Sequence variants of a minibinder against a CinA domain protein

The target was a CinA domain protein from Sphingomonadales.

Target sequence: MEVRKTELAATLAGSDLRIATAESRTGGQLAALLASDPGLGPHLDRGFVVYSAQSKTEMLGVPPADVARCEAVNAEVAEGLATGALERSGADIAIAVTGFCGPQQKDEEVGLVYLACASGRTGLAQQTCHFGDLGRERVLDHAVMAALALVTSAARACRTEAALPR

Starting binder sequence: GKRIEIRLPIPVDPDAPFEDYGYEGQYSTLRFDLTEEQRERLEEILKEIFSDPKYESPNEVQDKVLNSIFEIRKQ

In silico complex, binder last:
């Protein structure tokens, strides 16, 4: 956790880049982590906590059809949360985290997390993480670390000139 | 553009056995859209990244891949 925070803070240092978060099951833990760090807090624009399925549509404009699938735990919802947060904020980068399907049947995957990162400069990327049966607390911690990794890479690209083929 | 998917291992526990690492253990799938030119460029970069990966941590490999994707897609 601290390594990921330090890397992001170093990447943002001296920039005016702003970050927005959209969170469901993490409940605001990502935004709180950013806000509490002196090197990260000045770069946080806002956090959306859209815990209920309907709030994802109402606050961030996620299509209702996407919210209806697997109780809003799917790749398309994560993408919609990130783009919605980007469009509805002053941020340069938006990061979305949506977690587990509801109660899991025995053949459903434990530790499934969907992430998405959106920026006008670098576009939309979606990541589906299969953390396995680590327990709820550890899965949420790893989801936050994965979100930090996505934002760090997007922020680094926003700060550098476009890479050219070698 | 074309939707690209890349499968990466996730380093969730540094003390976990290496056999839990890879396609049957913890992993992620990255999804993003690339033009054909961007896809060809990414393939070249991935070959370089994976040329000697055994001395890099899973986090370092993931970070190189993520950084490359976002750099290639910059507008």

All structures and binding outcomes described here were computational predictions, and none came from an assay.

(1) Swapping binder serine 28 to valine and asparagine 59 to glutamine was predicted to be unfavorable for binding, so the starting design was kept. Ser28 had hydrogen-bonded to target Gln127 and rested against Cys129. Valine, which has no hydroxyl, kept only the packing against Gln127. Gln59 reached target Arg4, but binder Ile10 and Phe32 lost their contacts.

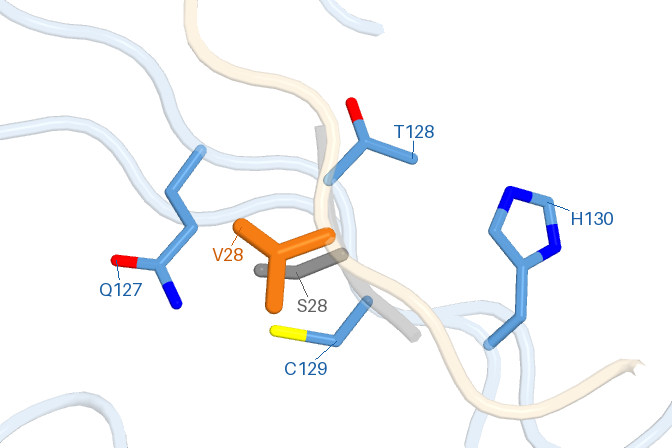
Serine 28 to valine near target Gln127 and Cys129, with the old side chain gray, the new one orange and target residues blue. Throughout, dashed lines are the polar contacts of just the one model drawn; a bond that most other predictions lack is treated as absent in the text.

(2) For tyrosine 27 to lysine, asparagine 59 to aspartate, phenylalanine 70 to histidine and glutamate 71 to glutamine, the predicted change in binding was a decrease. Phe70 had covered a largely nonpolar target patch of Cys117, Thr122, Ala125, Leu150, Ser153 and Ala154. The more polar histidine hydrogen-bonded to Ser153 but covered less, and Lys27 lost the packing against target His130. These losses may have outweighed a new salt bridge from Asp59 to target Arg4.

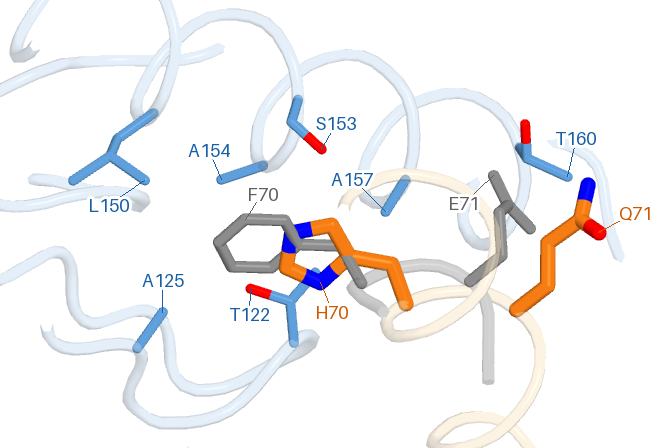
Phenylalanine 70 to histidine and glutamate 71 to glutamine, near target Ser153, Ala154 and Ala157.

(3) Once leucine 30 was changed to serine, glutamine 62 to asparagine, phenylalanine 70 to methionine and arginine 73 to tyrosine, the predicted interaction was severely undermined. Leu30 had leaned on target Gln127, and Arg73 had hydrogen-bonded to the backbone of target Leu124. The variant could not be placed reliably, and no single swap could be blamed.

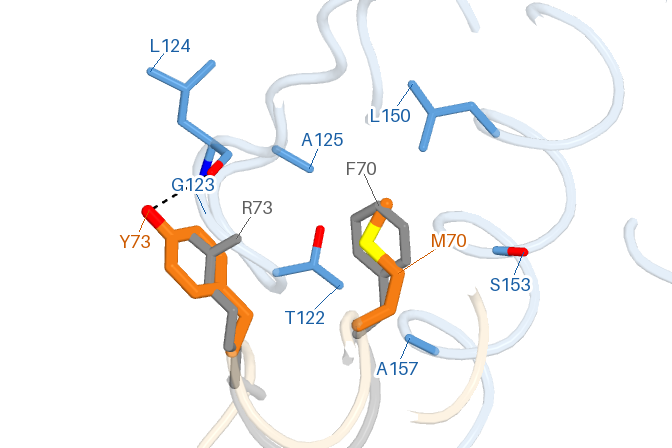
Phenylalanine 70 to methionine and arginine 73 to tyrosine, near target Thr122, Leu124 and Ser153.

(4) The modelled outcome of valine 12 to threonine, glutamine 26 to arginine, glutamine 62 to lysine and phenylalanine 70 to leucine was a less stable complex. Thr12 gave up valine's packing against target Phe131, Leu134 and His142, and Leu70 reached only target Ser153 and Ala154. Lys62 put a positive charge beside target Arg4, a probable repulsion. New contacts from Arg26 to target Phe131 apparently did not compensate.

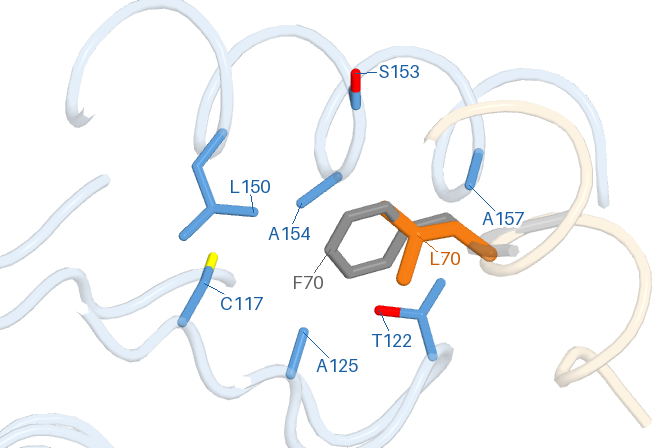
Phenylalanine 70 to leucine, near target Leu150, Ser153 and Ala154.

(5) The variant with valine 12 to tyrosine, glutamine 26 to valine, serine 28 to threonine and threonine 29 to asparagine was predicted to engage the target about as strongly as the starting design, which was retained. Thr28 preserved a hydroxyl and the hydrogen bond to target Gln127, while Asn29 kept the backbone pairing with target Thr128. Tyr12 lost valine's packing, perhaps offset by gains such as a salt bridge from binder Arg31 to target Glu76.

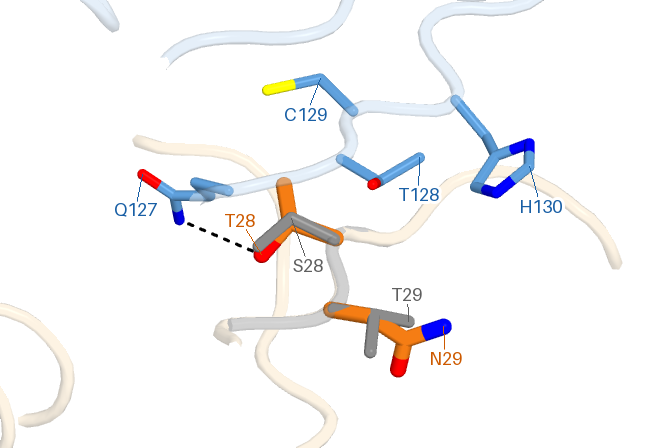
Serine 28 to threonine and threonine 29 to asparagine, near target Gln127 and Thr128.

(6) Changing glycine 25 to alanine and leucine 66 to asparagine was predicted to disfavor complex formation. Position 25 only grazed target His130 in either form. Leu66, on the binder's second helix, had packed against target Ala149 and Leu150, whereas asparagine hardly reached that helix. Placing an amide against a nonpolar surface was the likelier cause.

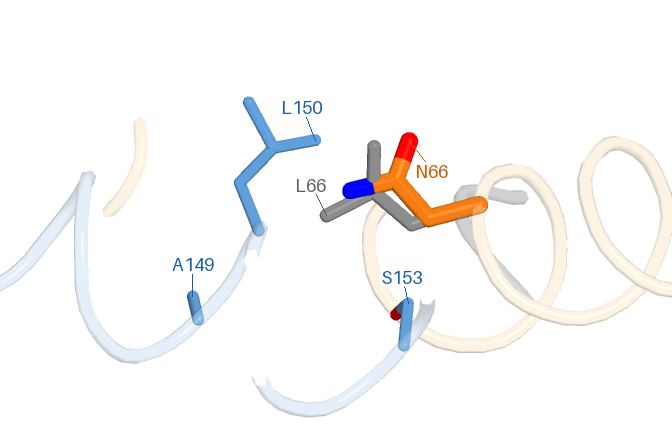
Leucine 66 to asparagine, near target Ala149, Leu150 and Ser153.

(7) Tyrosine 27 to threonine, arginine 31 to aspartate, asparagine 67 to glutamate and lysine 74 to asparagine were evaluated together, and the prediction was strongly unfavorable. No dependable bound structure emerged. The swaps removed the ring lying on target His130 and the lysine contacting target Ala157 and Thr160. Asp31 may also have been repelled by target Glu76.

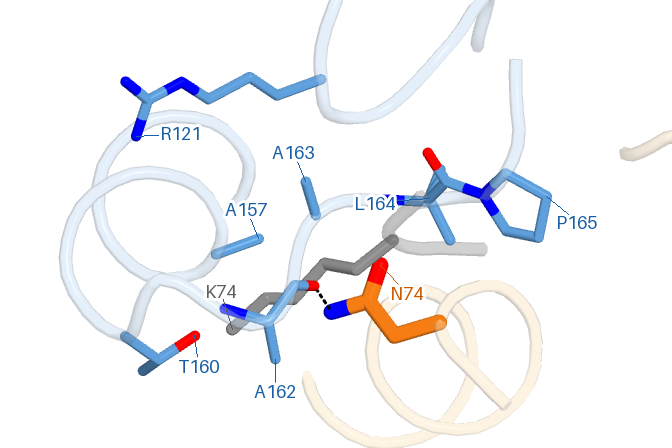
Lysine 74 to asparagine, near target Ala157 and Thr160.

(8) For leucine 30 to histidine and glutamate 71 to valine, computed binding decreased. His30 still lay against target Gln127, and Glu71 had made little contact to begin with, so the swapped residues' own contacts did not explain the result. Elsewhere, binder Ser28, Lys74 and Gln75 lost their hydrogen bonds to target Gln127, Thr160 and Arg121, respectively.

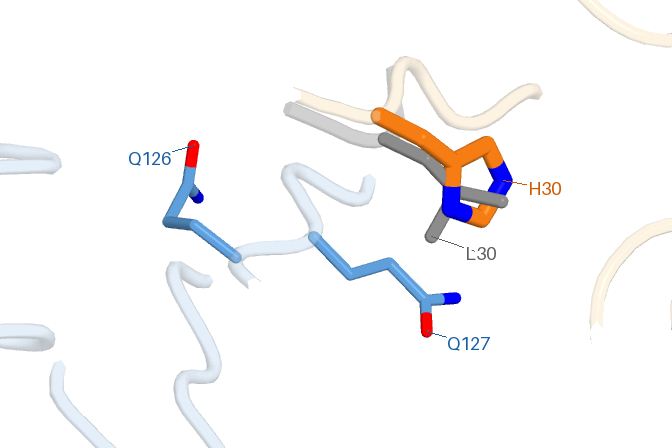
Leucine 30 to histidine, near target Gln126 and Gln127.

(9) With serine 28 changed to leucine, leucine 66 to histidine, asparagine 67 to aspartate and lysine 74 to glutamine, the modelled interaction was weakened. Leu28 could not hydrogen-bond to target Gln127, although His66 now did, and binder Ile10 came away from target Cys129 and Phe131. Asp67 gained a salt bridge to target Arg156, and Gln74 bonded to the backbone of target Ala157. The overall loss could therefore have concealed a useful swap.

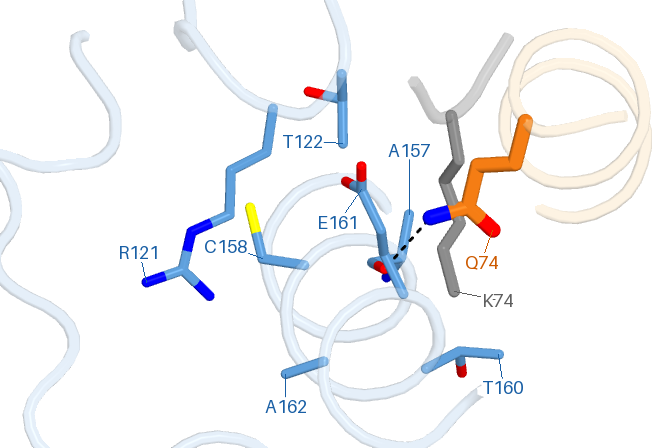
Lysine 74 to glutamine, near target Ala157, Thr160 and Glu161.

(10) The predicted effect of arginine 31 to isoleucine and phenylalanine 32 to tyrosine was to destabilize the complex. Both strand positions kept their contacts, namely backbone pairing with target Gln126 and packing against target Ala125. The cause was unclear, though binder Arg73 and Gln75 lost contact with target Gly123 and Arg121, respectively.

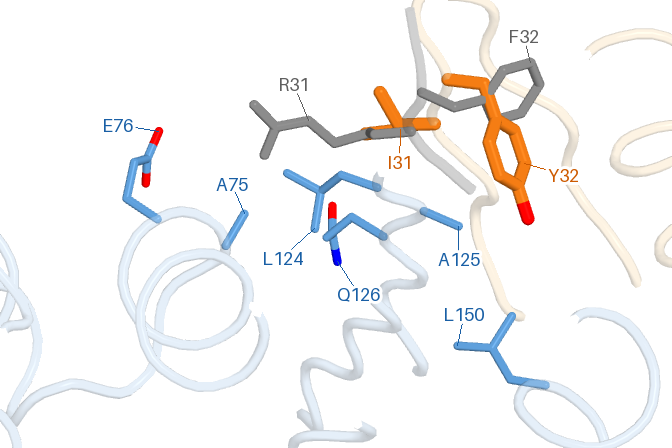
Arginine 31 to isoleucine and phenylalanine 32 to tyrosine, near target Glu76, Ala125 and Gln126.

(11) The variant carrying serine 28 to asparagine and phenylalanine 70 to threonine was predicted to bind far less strongly than the best design so far, still the starting sequence. Its position on the target was uncertain. Small, polar threonine was probably a poor cover for the patch beneath Phe70, but Asn28 may also have disturbed the contact with target Gln127.

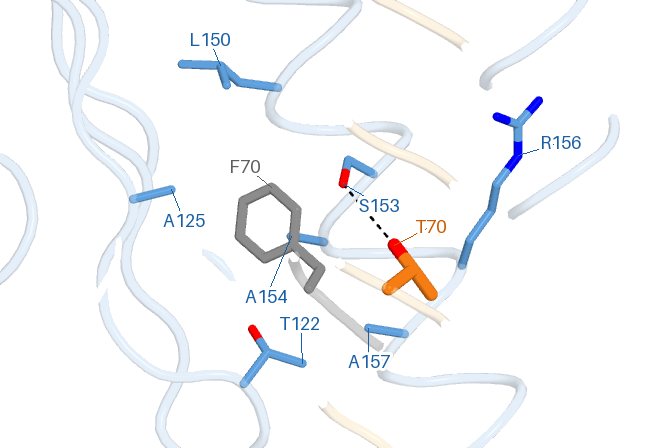
Phenylalanine 70 to threonine, near target Thr122, Leu150 and Ala154.

(12) Together, serine 28 to threonine, arginine 31 to isoleucine, phenylalanine 32 to tyrosine and arginine 73 to lysine were predicted to strongly disfavor complex formation. No trustworthy contacts could be assigned. Thr28 had been tolerated in variant 5, and the swaps at 31 and 32 had cost less in variant 10. This suggested, without isolating it, that lysine could not replace arginine's hydrogen bonding to the target backbone.

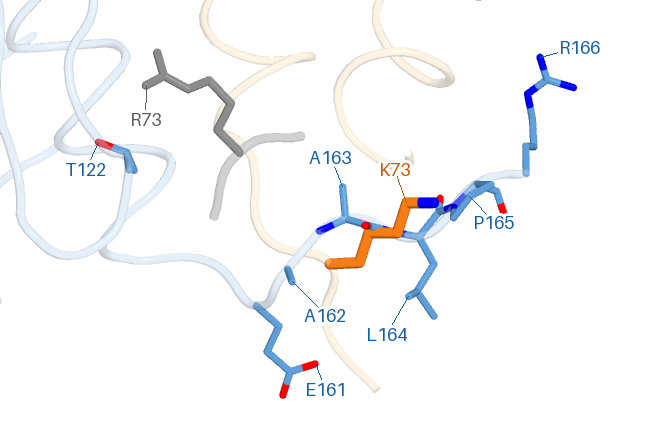
Arginine 73 to lysine, overlaid on the earlier design's pose, near target Thr122 and Glu161.

(13) The combination of glutamine 26 to methionine, leucine 30 to lysine, glutamate 48 to aspartate and asparagine 67 to tyrosine was computed to be highly unfavorable for binding. It gave no reliable arrangement on the target. Asn67 had hydrogen-bonded to target Ser153 and Arg156, where a bulky ring may have fitted poorly, and Lys30 put a charge at a packing position. Glu48 had made no lasting target contact.

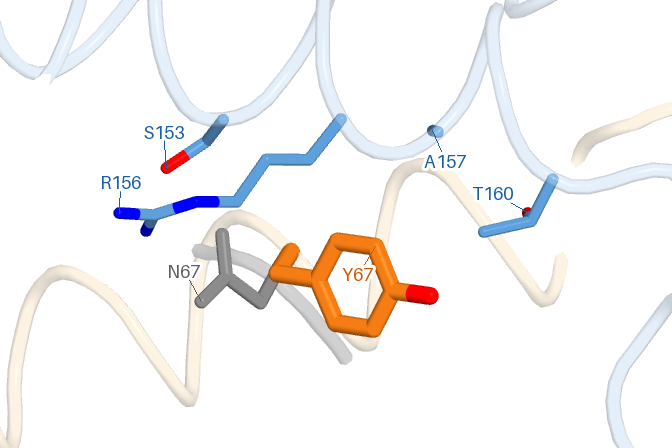
Asparagine 67 to tyrosine, near target Ser153 and Arg156.

(14) For tyrosine 27 to phenylalanine and phenylalanine 70 to methionine, the predicted change in binding was an increase, and this variant became the best design so far. Phe27 kept both the backbone pairing and the packing with target His130. Met70 touched only target Thr122, Ser153 and Ala154, but the binder's loop gained contacts, Pro11 with target Cys129 and Ala146, and Asp13 with the backbone of target Met1. A flexible nonpolar side chain may have let the binder settle differently, although neither swap was tested alone.

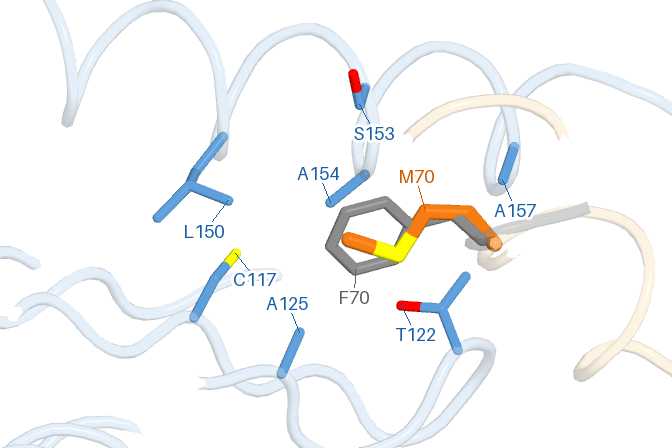
Phenylalanine 70 to methionine, near target Thr122, Ser153 and Ala154.

(15) Once aspartate 20 to glutamate and phenylalanine 27 to isoleucine were introduced into that design, the predicted interaction was undermined. The longer Glu20 retained the salt bridge to target Arg138 but lost aspartate's hydrogen bond to target His142 and its packing against Leu134. Ile27 kept only the backbone bond to target His130. Shape therefore seemed to matter even where charge or nonpolar character was conserved.

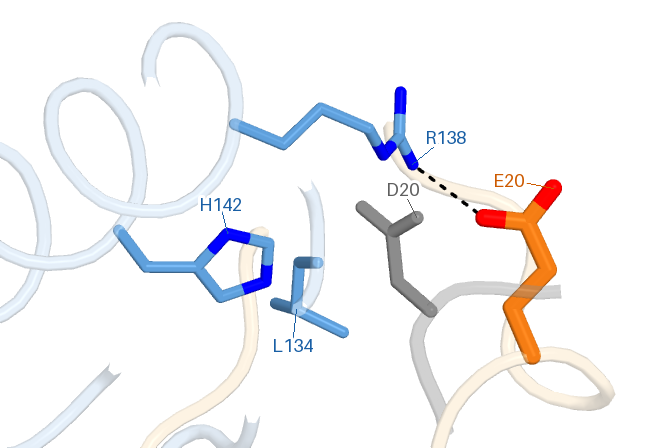
Aspartate 20 to glutamate, near target Leu134, Arg138 and His142.

(16) The modelled outcome of phenylalanine 27 to tyrosine, asparagine 67 to aspartate, methionine 70 to isoleucine and lysine 74 to serine was a more stable complex than variant 14, and all four swaps were carried forward. The restored Tyr27 added a hydrogen bond to target His130. Asp67 traded a hydrogen bond to target Ser153 for a salt bridge to Arg156, and Ile70 sat against target Thr122, Ser153 and Ala157. These contacts apparently outweighed the loss of all those Lys74 had made.

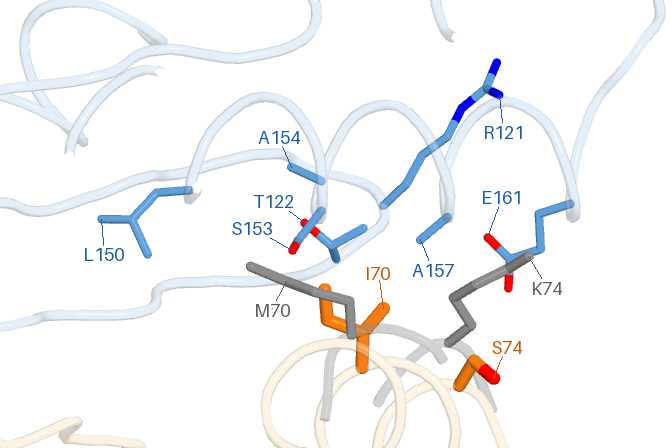
Methionine 70 to isoleucine and lysine 74 to serine, near target Thr122, Ser153 and Ala157.

(17) The variant with proline 11 to glycine and arginine 73 to glutamine was predicted to engage the target far less strongly than the best design so far. Glycine lost proline's packing against target Cys129, Met145 and Ala146, and binder Asp13 released target Met1 and Met145, consistent with a looser loop. Gln73 kept the hydrogen bond to the backbone of target Leu124 but lost the one to Thr122, along with the packing against Gly123.

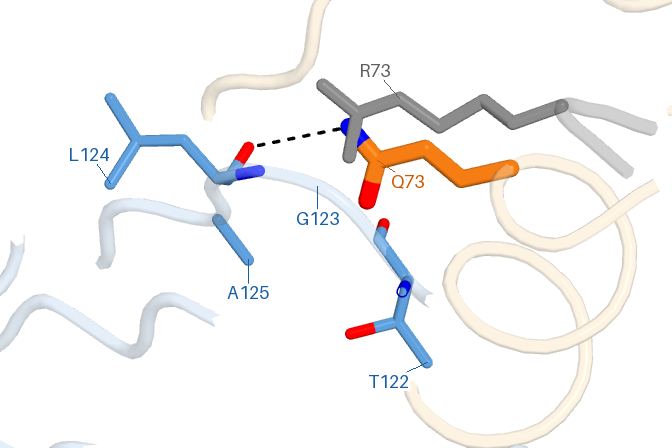
Arginine 73 to glutamine, near target Thr122, Gly123 and Leu124.

(18) Swapping isoleucine 10 to threonine, serine 28 to aspartate, threonine 29 to histidine and arginine 73 to leucine was predicted to greatly disfavor complex formation. The bound geometry was too uncertain to interpret. Leucine could not supply arginine's side-chain hydrogen bonds, and polar or charged groups may have been poorly suited where Ile10 had met target Phe131 and Ser28 had met target Cys129.

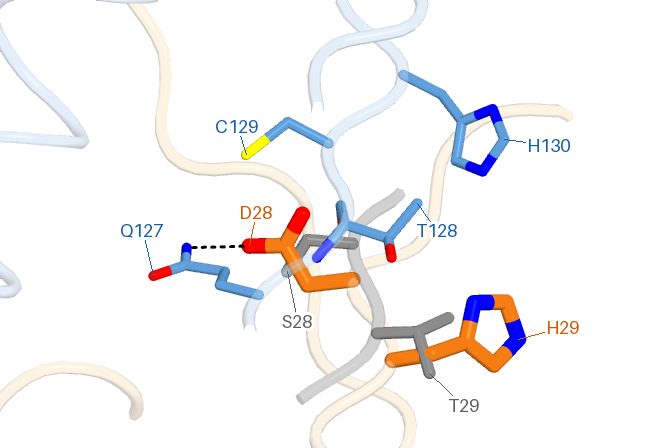
Serine 28 to aspartate and threonine 29 to histidine, near target Gln127, Thr128 and Cys129.

Variant 16 was the best design overall, with predicted binding far better than at the start and a confidently modelled interface. Its net changes were asparagine 67 to aspartate, phenylalanine 70 to isoleucine and lysine 74 to serine.

Final binder sequence: GKRIEIRLPIPVDPDAPFEDYGYEGQYSTLRFDLTEEQRERLEEILKEIFSDPKYESPNEVQDKVLDSIIEIRSQ

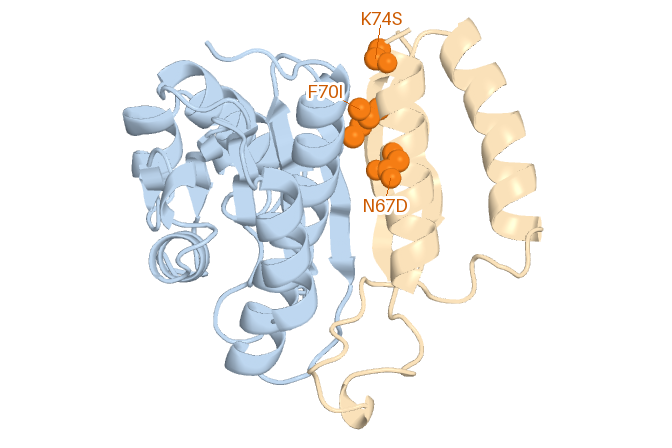
The final complex, with the target pale blue, the binder pale orange and side chains that differ from the start as orange spheres.

The predictions favored a binder strand paired through the backbone of residues 27, 29 and 31 with target His130, Thr128 and Gln126. Along it, they favored an aromatic ring at 27, a small hydroxyl-bearing side chain at 28, and retention of Leu30, Phe32 and Arg31, which in the final model formed salt bridges with target Glu76 and Glu79. On the binder's helix, they favored nonpolar Leu66, aspartate at 67 opposite target Arg156, isoleucine or methionine at 70, and arginine at 73 to bond with the target backbone. In the loop, Pro11 supplied packing, and Asp20 reached both target Arg138 and His142.

Predicted binding fell in variants with polar residues at 66 or 70, no ring at 27, a positive charge at 62, glycine at 11 or any tested replacement of Arg73. Because every variant combined swaps, these preferences remained inferences about individual positions.